Substitutions in a minibinder against a cupin type-2 domain-containing protein

Target, a cupin type-2 domain-containing protein: MKTYMETSFGSLEPLLEHEGKLVAELATFHKEGRSHTHDDWEICYVIKGEGIIISGENKHGVKEGSVVLIPPKTGHWMIQSGDKELKILLVYSKNR

Starting minibinder, 80 residues: GEEEEEKRLRFEEFKIVFNYTFKTKEEAEEFRRSLRNIIRKAREESDDKSNRPVFELNVVENDDGTYTVQLIIKFPKPLN

The predicted pose of the binder on its target:
């Protein structure tokens, strides 16, 4: 399961899966990420750096300790600011 | 319930229930421990330790004898 991946914007590292579905991963951003959507709630917990998390029409300025909740089927992406990489723990939760 | 927790202290709470059901308590506890360790390591990695959110993970038994894992996130409530 664990497959670290370098991306155009930084990296992705899966940390936990359940029944073949991703539950938690680490994401880093050195530049603006790409917009995407999915069917799960996404909990974004900022560990390092600062930036903006865009979720639908909302823009969330974030820094270490910030938490942003992204609803299902909502276009979202992250924008790194400043000198530090933006590092975020992502946790996914499906509706029951 | 949820209203009772929202009235507590200066923290705002969000409750998230993972959609996964587990046949045994042991499986649910293993999932909870794994996720809790991941979150704990993330919290320890941050340089700024002030006013960080608190993460609580609970195992809850359902009516049918299966188990669910619940995540509660507590973080500072914005003041006026």

The site lay mostly on the target's strands, where Leu15, Leu16, Val23, Ile43, Tyr45, Ile47, Leu89 and Val91 formed a largely hydrophobic surface, with Lys48, Glu64 and Lys87 nearby. The binder covered it mainly with its first strand, its second helix and the loop after that helix. All structures and binding effects were predicted by computer, and none was measured. Each mutant was compared with the parent, meaning the best design up to that point, and substitutions always refer to the binder.

The first mutant combined p.Tyr20Arg and p.Phe55His. Tyr20, in the first strand, had rested against target His18 and Val23, and Phe55, in the second, against target Tyr45. Our calculations indicated that the pair disfavored complex formation. Arg20 kept the same neighbors and His55 added a hydrogen bond to target Tyr45, but binder Ala42 and Arg43 lost their packing against that ring. More polar side chains may have suited these hydrophobic spots poorly, though neither was tested alone.

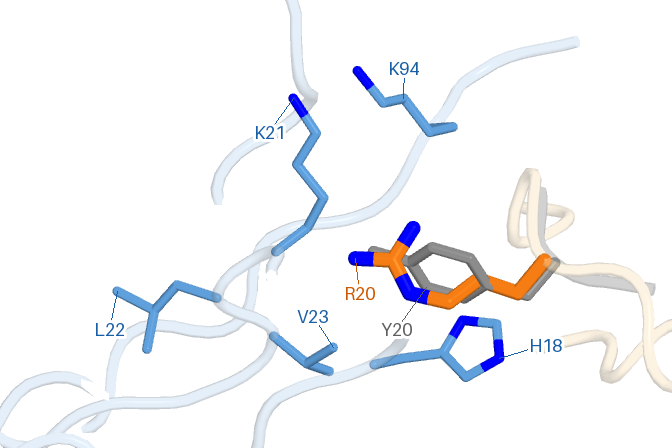
The p.Tyr20Arg substitution near target His18 and Val23, with the old side chain in gray, the new one in orange and target residues in blue. Dashes in these pictures mark polar contacts in a single prediction; some don't hold up in repeat predictions, and the text doesn't count them.

In p.Ile38Met, the residue replaced sat on the second helix and touched target Leu15, Leu16, Ala24 and Leu89. The mutant showed poorer predicted binding. Met38 reached only Leu15, and binder Ala42 lost contact with target Tyr45 and Ile47. A compact, branched side chain probably filled this hydrophobic patch better than a long, flexible one.

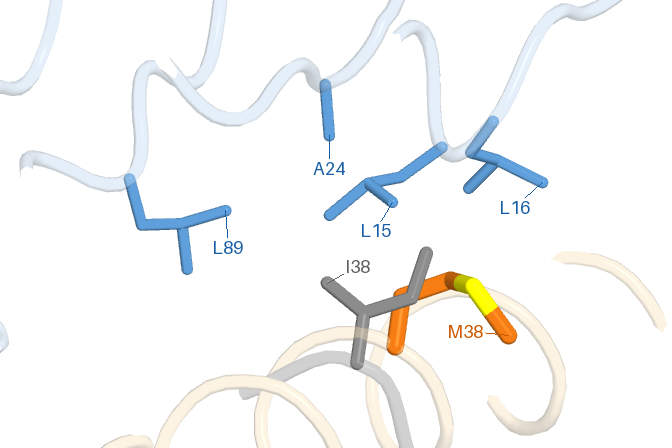
The p.Ile38Met substitution among target Leu15, Leu16, Ala24 and Leu89.

The substitution p.Phe18Leu removed a first-strand ring that lay against target Val91 and Ser93. Set against the parent, the mutant was predicted to bind tighter, and it became the new parent. Leu18 only grazed target Ile43 and Ser93, but binder Tyr20 gained packing against target Tyr92 and Ser93 and a hydrogen bond to the Tyr92 backbone. The smaller residue may have let the strand settle more favorably against the target.

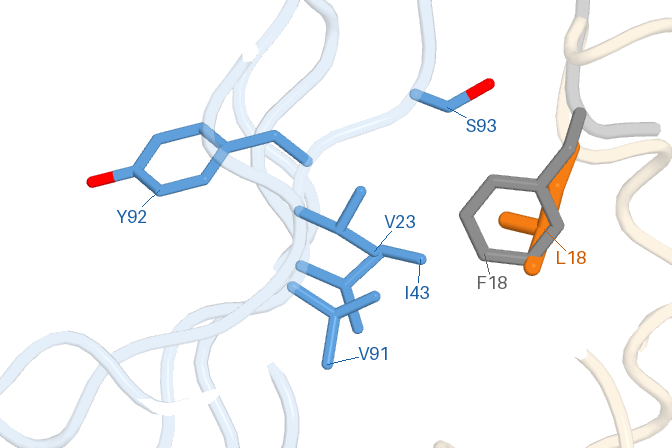
The p.Phe18Leu substitution near target Ile43, Val91, Tyr92 and Ser93.

Another mutant paired p.Glu45Tyr with p.Ser46Tyr, where the second helix ran into the loop. Glu45 had formed a salt bridge with target Lys87 and a backbone hydrogen bond to Lys48, while Ser46 had bonded to the target's Ile47 backbone. Following these substitutions, the modelled complex showed impaired binding. The binder's new Tyr45 lay against target Leu26, Ile47 and Lys87, and its Tyr46 touched target Tyr45, Ile47 and Glu64, hydrogen bonding to the first. The added packing apparently did not repay the loss of salt bridges, including one from binder Asp47 to target Lys48.

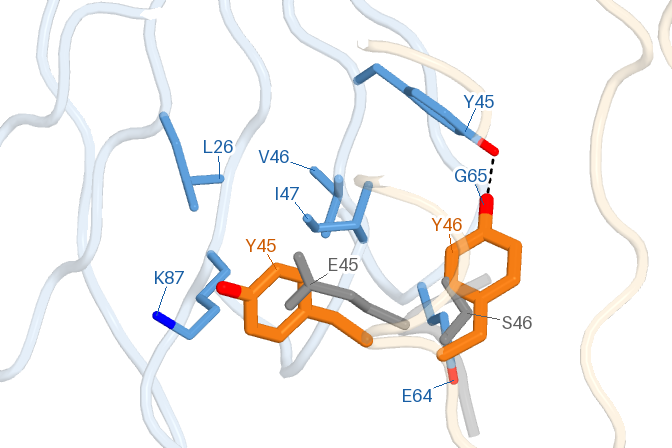
The p.Ser46Tyr and p.Glu45Tyr substitutions near target Tyr45, Ile47, Glu64 and Lys87.

The substitutions p.Arg43Phe and p.Asp47Asn came together. Arg43, on the helix, had leaned on target Tyr45. Asp47, in the loop, had formed salt bridges with target Lys48 and Lys84 while sitting close to the like charge of Glu64. Relative to the parent, the mutant was predicted to bind worse. Phe43 still met target Tyr45 and Asn47 hydrogen bonded to Glu64, but the salt bridges were gone. Losing them may have mattered, although the two changes could not be separated.

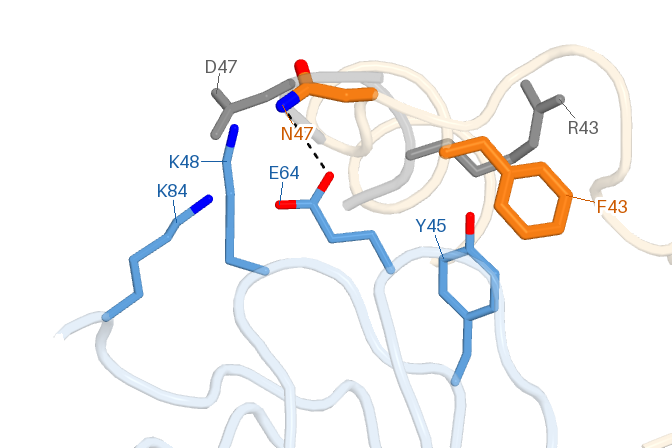
The p.Asp47Asn and p.Arg43Phe substitutions near target Tyr45, Lys48, Glu64 and Lys84.

Lysines entered at two positions with p.Ile16Lys and p.Glu45Lys. Ile16, in the first strand, had contacted target Ile43, and Glu45 had paired with target Lys87. The mutant was expected to lose affinity. Lys16 lay against target Trp41 and Ser93 instead, and Lys45 kept only the backbone hydrogen bond to target Lys48. Either giving up a hydrophobic contact or placing a positive charge beside target lysines could have been responsible.

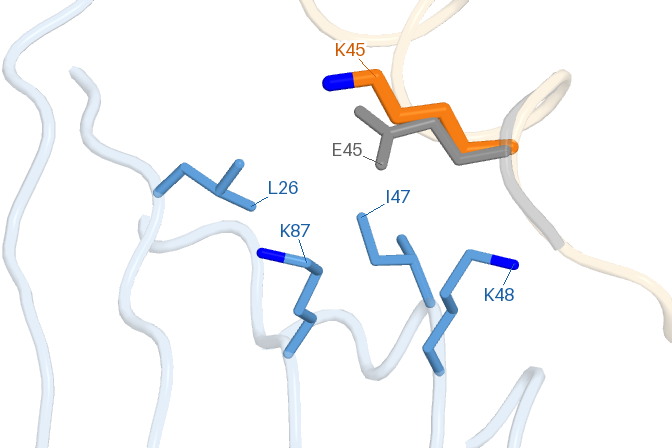
The p.Glu45Lys substitution near target Ile47, Lys48 and Lys87.

The next mutant carried p.Phe14Gln and p.Ser46Gln. Phe14, in the first strand, had no persistent target contact in the parent, and Ser46 had bonded to the target's Ile47 backbone. Our calculations indicated that the pair favored complex formation, and both were carried forward in the new parent. Gln14 likewise made no lasting contact. Gln46 hydrogen bonded to target Tyr45 and the Val46 backbone and nestled against Ile47 and Glu64. Binder Asn19 and Thr21 also gained backbone hydrogen bonds to target Asn95 and His18, respectively. Glutamine's reach and polar tip offered a plausible explanation at position 46, but no mutant isolated that effect.

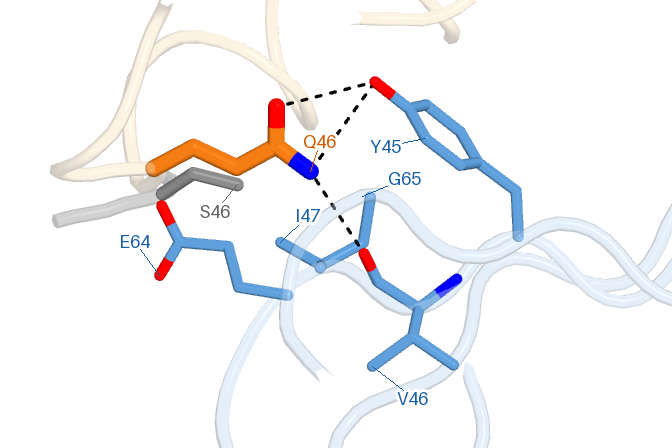
The p.Ser46Gln substitution near target Tyr45, Val46, Ile47 and Glu64.

The substitutions p.Val54Ile and p.Phe75Tyr altered the second and third strands. Val54 had made no consistent target contact, and Phe75 had touched target Val67. This mutant showed poorer binding in the predictions. Ile54 remained out of contact and Tyr75 still met Val67, yet binder Asn19 lost its bond to target Asn95, and binder Tyr20 its packing against target Tyr92. The local contacts did not explain the result.

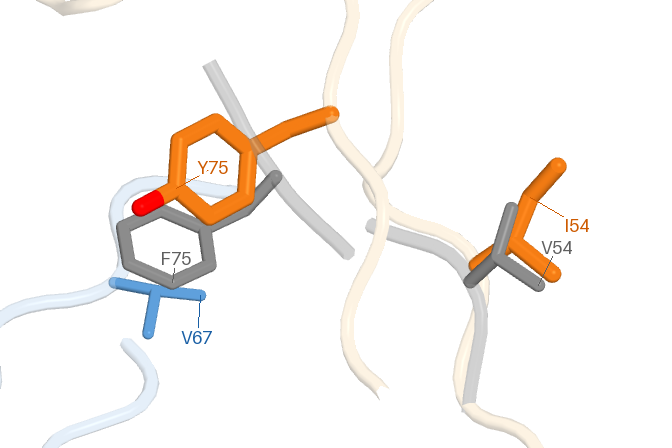
The p.Phe75Tyr and p.Val54Ile substitutions, with target Val67.

With p.Ile16Val, a side chain lying against target Ile43 and Leu69 was shortened by one carbon. Mutant and parent were predicted to bind about equally, and the parent was retained. Val16 kept both neighbors, suggesting that either branched hydrophobic residue could serve here.

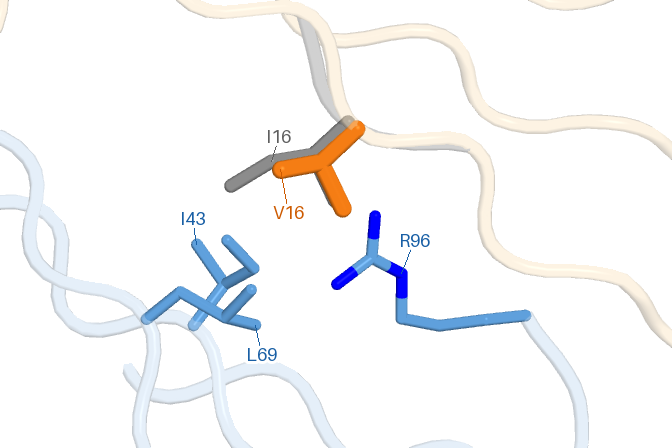
The p.Ile16Val substitution near target Ile43 and Leu69.

The substitution p.Leu35Tyr replaced a helix residue that had touched target Leu16. Following this change, the modelled complex showed severely impaired binding. Tyr35 reached target Ala24 and Val91 as well as Leu16, but binder Asn19 lost its backbone bonds to target Ser93 and Asn95, and binder Tyr20 lost its packing against target Tyr92. The bulky, polar-tipped ring probably crowded this hydrophobic spot and disturbed the first strand.

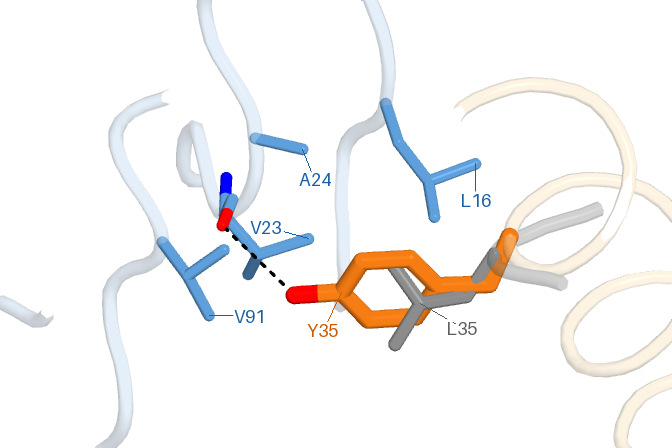
The p.Leu35Tyr substitution among target Leu16, Val23, Ala24 and Val91.

In p.Asp47Phe, the loop aspartate was changed alone. In this parent it had made a backbone hydrogen bond to target Glu64, close to that residue's negative charge. Relative to the parent, the mutant was computed to bind worse. Phe47 kept the bond but gained no packing, and the backbone bonds from binder Asn19 to target Asn95 and from binder Thr21 to target His18 disappeared. Aspartate may have suited the loop or the nearby target lysines, but the contacts left the cause unclear.

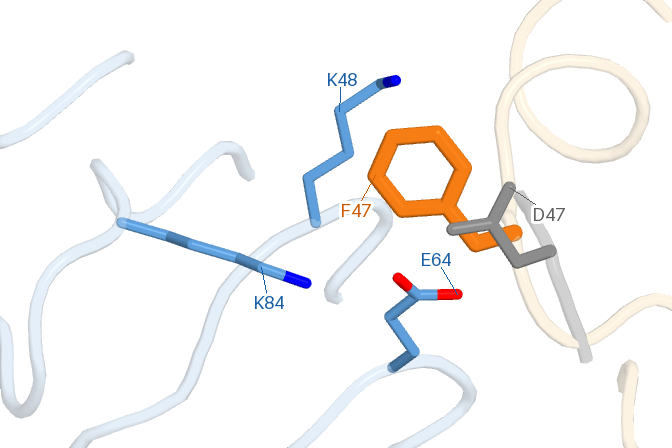
The p.Asp47Phe substitution near target Lys48, Glu64 and Lys84.

A further mutant joined p.Leu35Tyr and p.Phe75Tyr, whose parent residues had touched target Leu16 and Val67, respectively. It was expected to lose affinity, though less sharply than with p.Leu35Tyr alone. Tyr35 met target Leu16 and Val91, Tyr75 stayed on Val67, and binder Asn19 and Tyr20 lost the same contacts as in that single mutant. Crowding at position 35 again seemed likely, and the contacts did not account for the milder penalty.

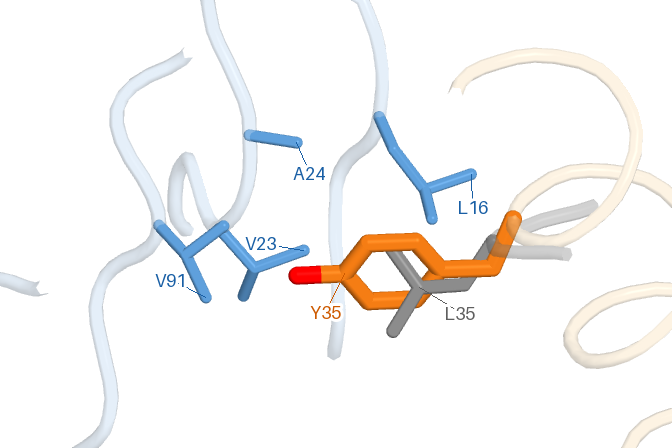
The p.Leu35Tyr substitution in the double mutant, among target Leu16, Val23, Ala24 and Val91.

The substitution p.Glu45Gln removed a charge while nearly preserving shape. Glu45 had lain against target Lys48 and Lys87, forming a salt bridge with the latter. Our calculations indicated that the change disfavored complex formation. Gln45 touched target Ile47, bonded through its backbone to Lys48 and made a neutral hydrogen bond to Lys87. Together with the tyrosine and lysine mutants, this suggested that the negative charge itself mattered.

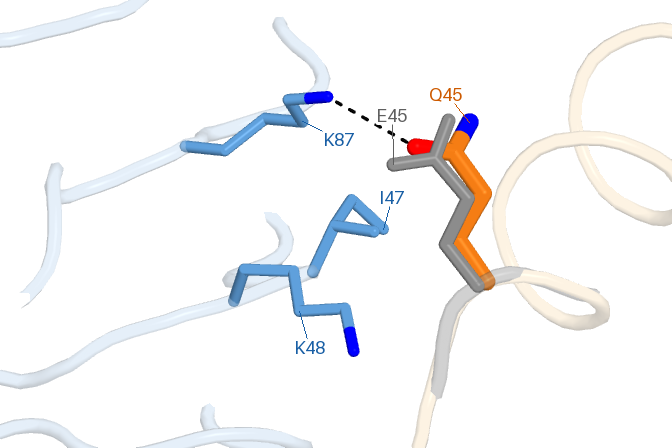
The p.Glu45Gln substitution near target Ile47, Lys48 and Lys87.

In p.Phe22Leu, the original first-strand ring had rested on target His18. The mutant showed essentially unchanged predicted binding and was not adopted. Leu22 still touched His18, although binder Thr21 lost its backbone bond to that residue. An aromatic ring appeared unnecessary here.

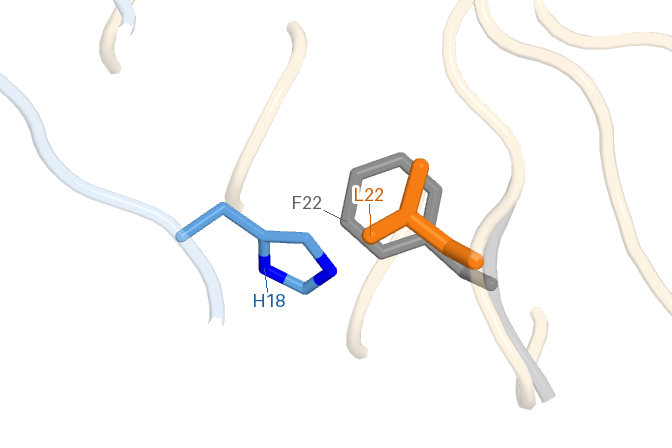
The p.Phe22Leu substitution beside target His18.

The same exchange on the second helix, p.Phe31Leu, replaced a ring that contacted target Leu16 and Val23. Set against the parent, the mutant was predicted to bind more weakly. Leu31 kept both neighbors, but the first strand's bonding shifted toward target Ser93 and Lys94, with backbone bonds to Asn95 and His18 lost. The larger ring may have filled the space better and helped position that strand.

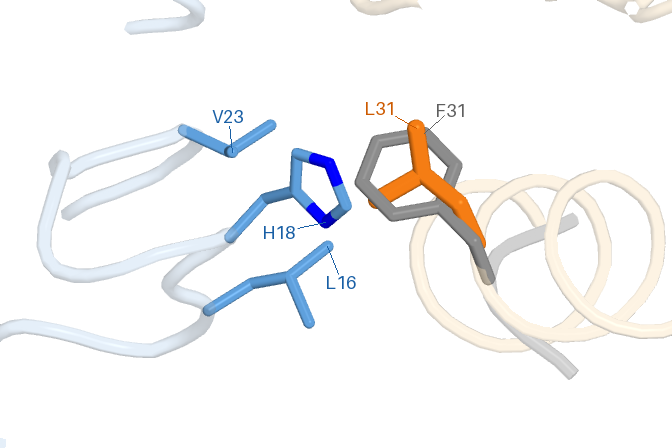
The p.Phe31Leu substitution near target Leu16, His18 and Val23.

The substitutions p.Val17Thr and p.Asp47Gly were made together. Val17, in the first strand, had only brushed target Asn95 and Arg96, and Asp47 had bonded through its backbone to target Glu64. Following these changes, the modelled complex showed impaired binding. Thr17 gained a backbone bond to target Ser93 and Gly47 kept the one to Glu64, but binder Asn19 lost its bonds to Ser93 and Asn95. Altered strand bonding or a more flexible loop could have been the cause.

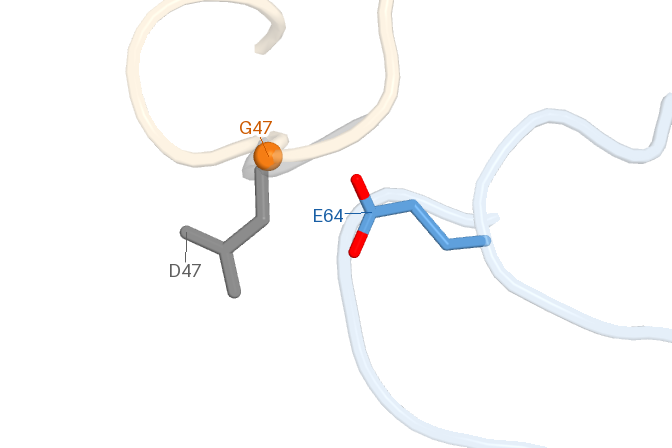
The p.Asp47Gly substitution beside target Glu64.

The best design carried p.Phe14Gln, p.Phe18Leu and p.Ser46Gln. It was predicted to bind better than the starting design, with a confidently modelled interface.

Final sequence: GEEEEEKRLRFEEQKIVLNYTFKTKEEAEEFRRSLRNIIRKAREEQDDKSNRPVFELNVVENDDGTYTVQLIIKFPKPLN

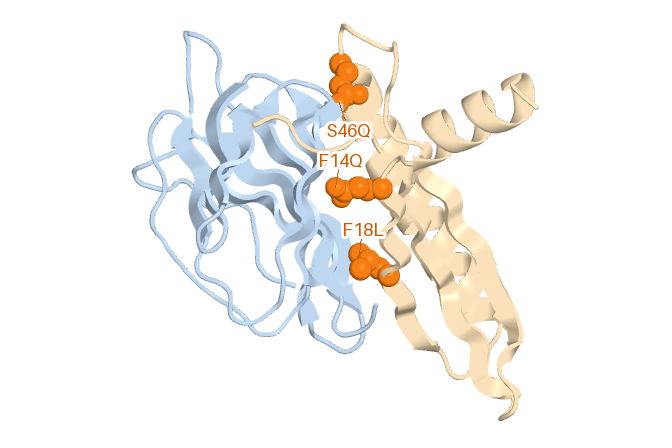
The final complex, with the target in pale blue, the binder in pale orange and side chains that differ from the start as orange spheres.

Overall, the predictions favored well-fitted hydrophobic residues on the binder's helix: Phe31, Leu35 and Ile38 over target Leu16 and its neighbors. In the first strand they favored leucine over phenylalanine at 18 and accepted isoleucine or valine at 16 and phenylalanine or leucine at 22. The best model also had binder Asn19, Tyr20 and Thr21 hydrogen bonded to target Ser93 and Asn95, Tyr92, and His18, respectively. Around the end of the helix, the predictions favored Glu45 opposite target Lys87, a retained Asp47, and Gln46 reaching target Tyr45, the last tested only alongside Gln14. They argued against tyrosine at 35 above all, and also against methionine at 38, leucine at 31 and removing either acidic side chain at 45 or 47. New contacts at a substituted position were a poor guide to predicted binding when the first strand lost its hold on the target.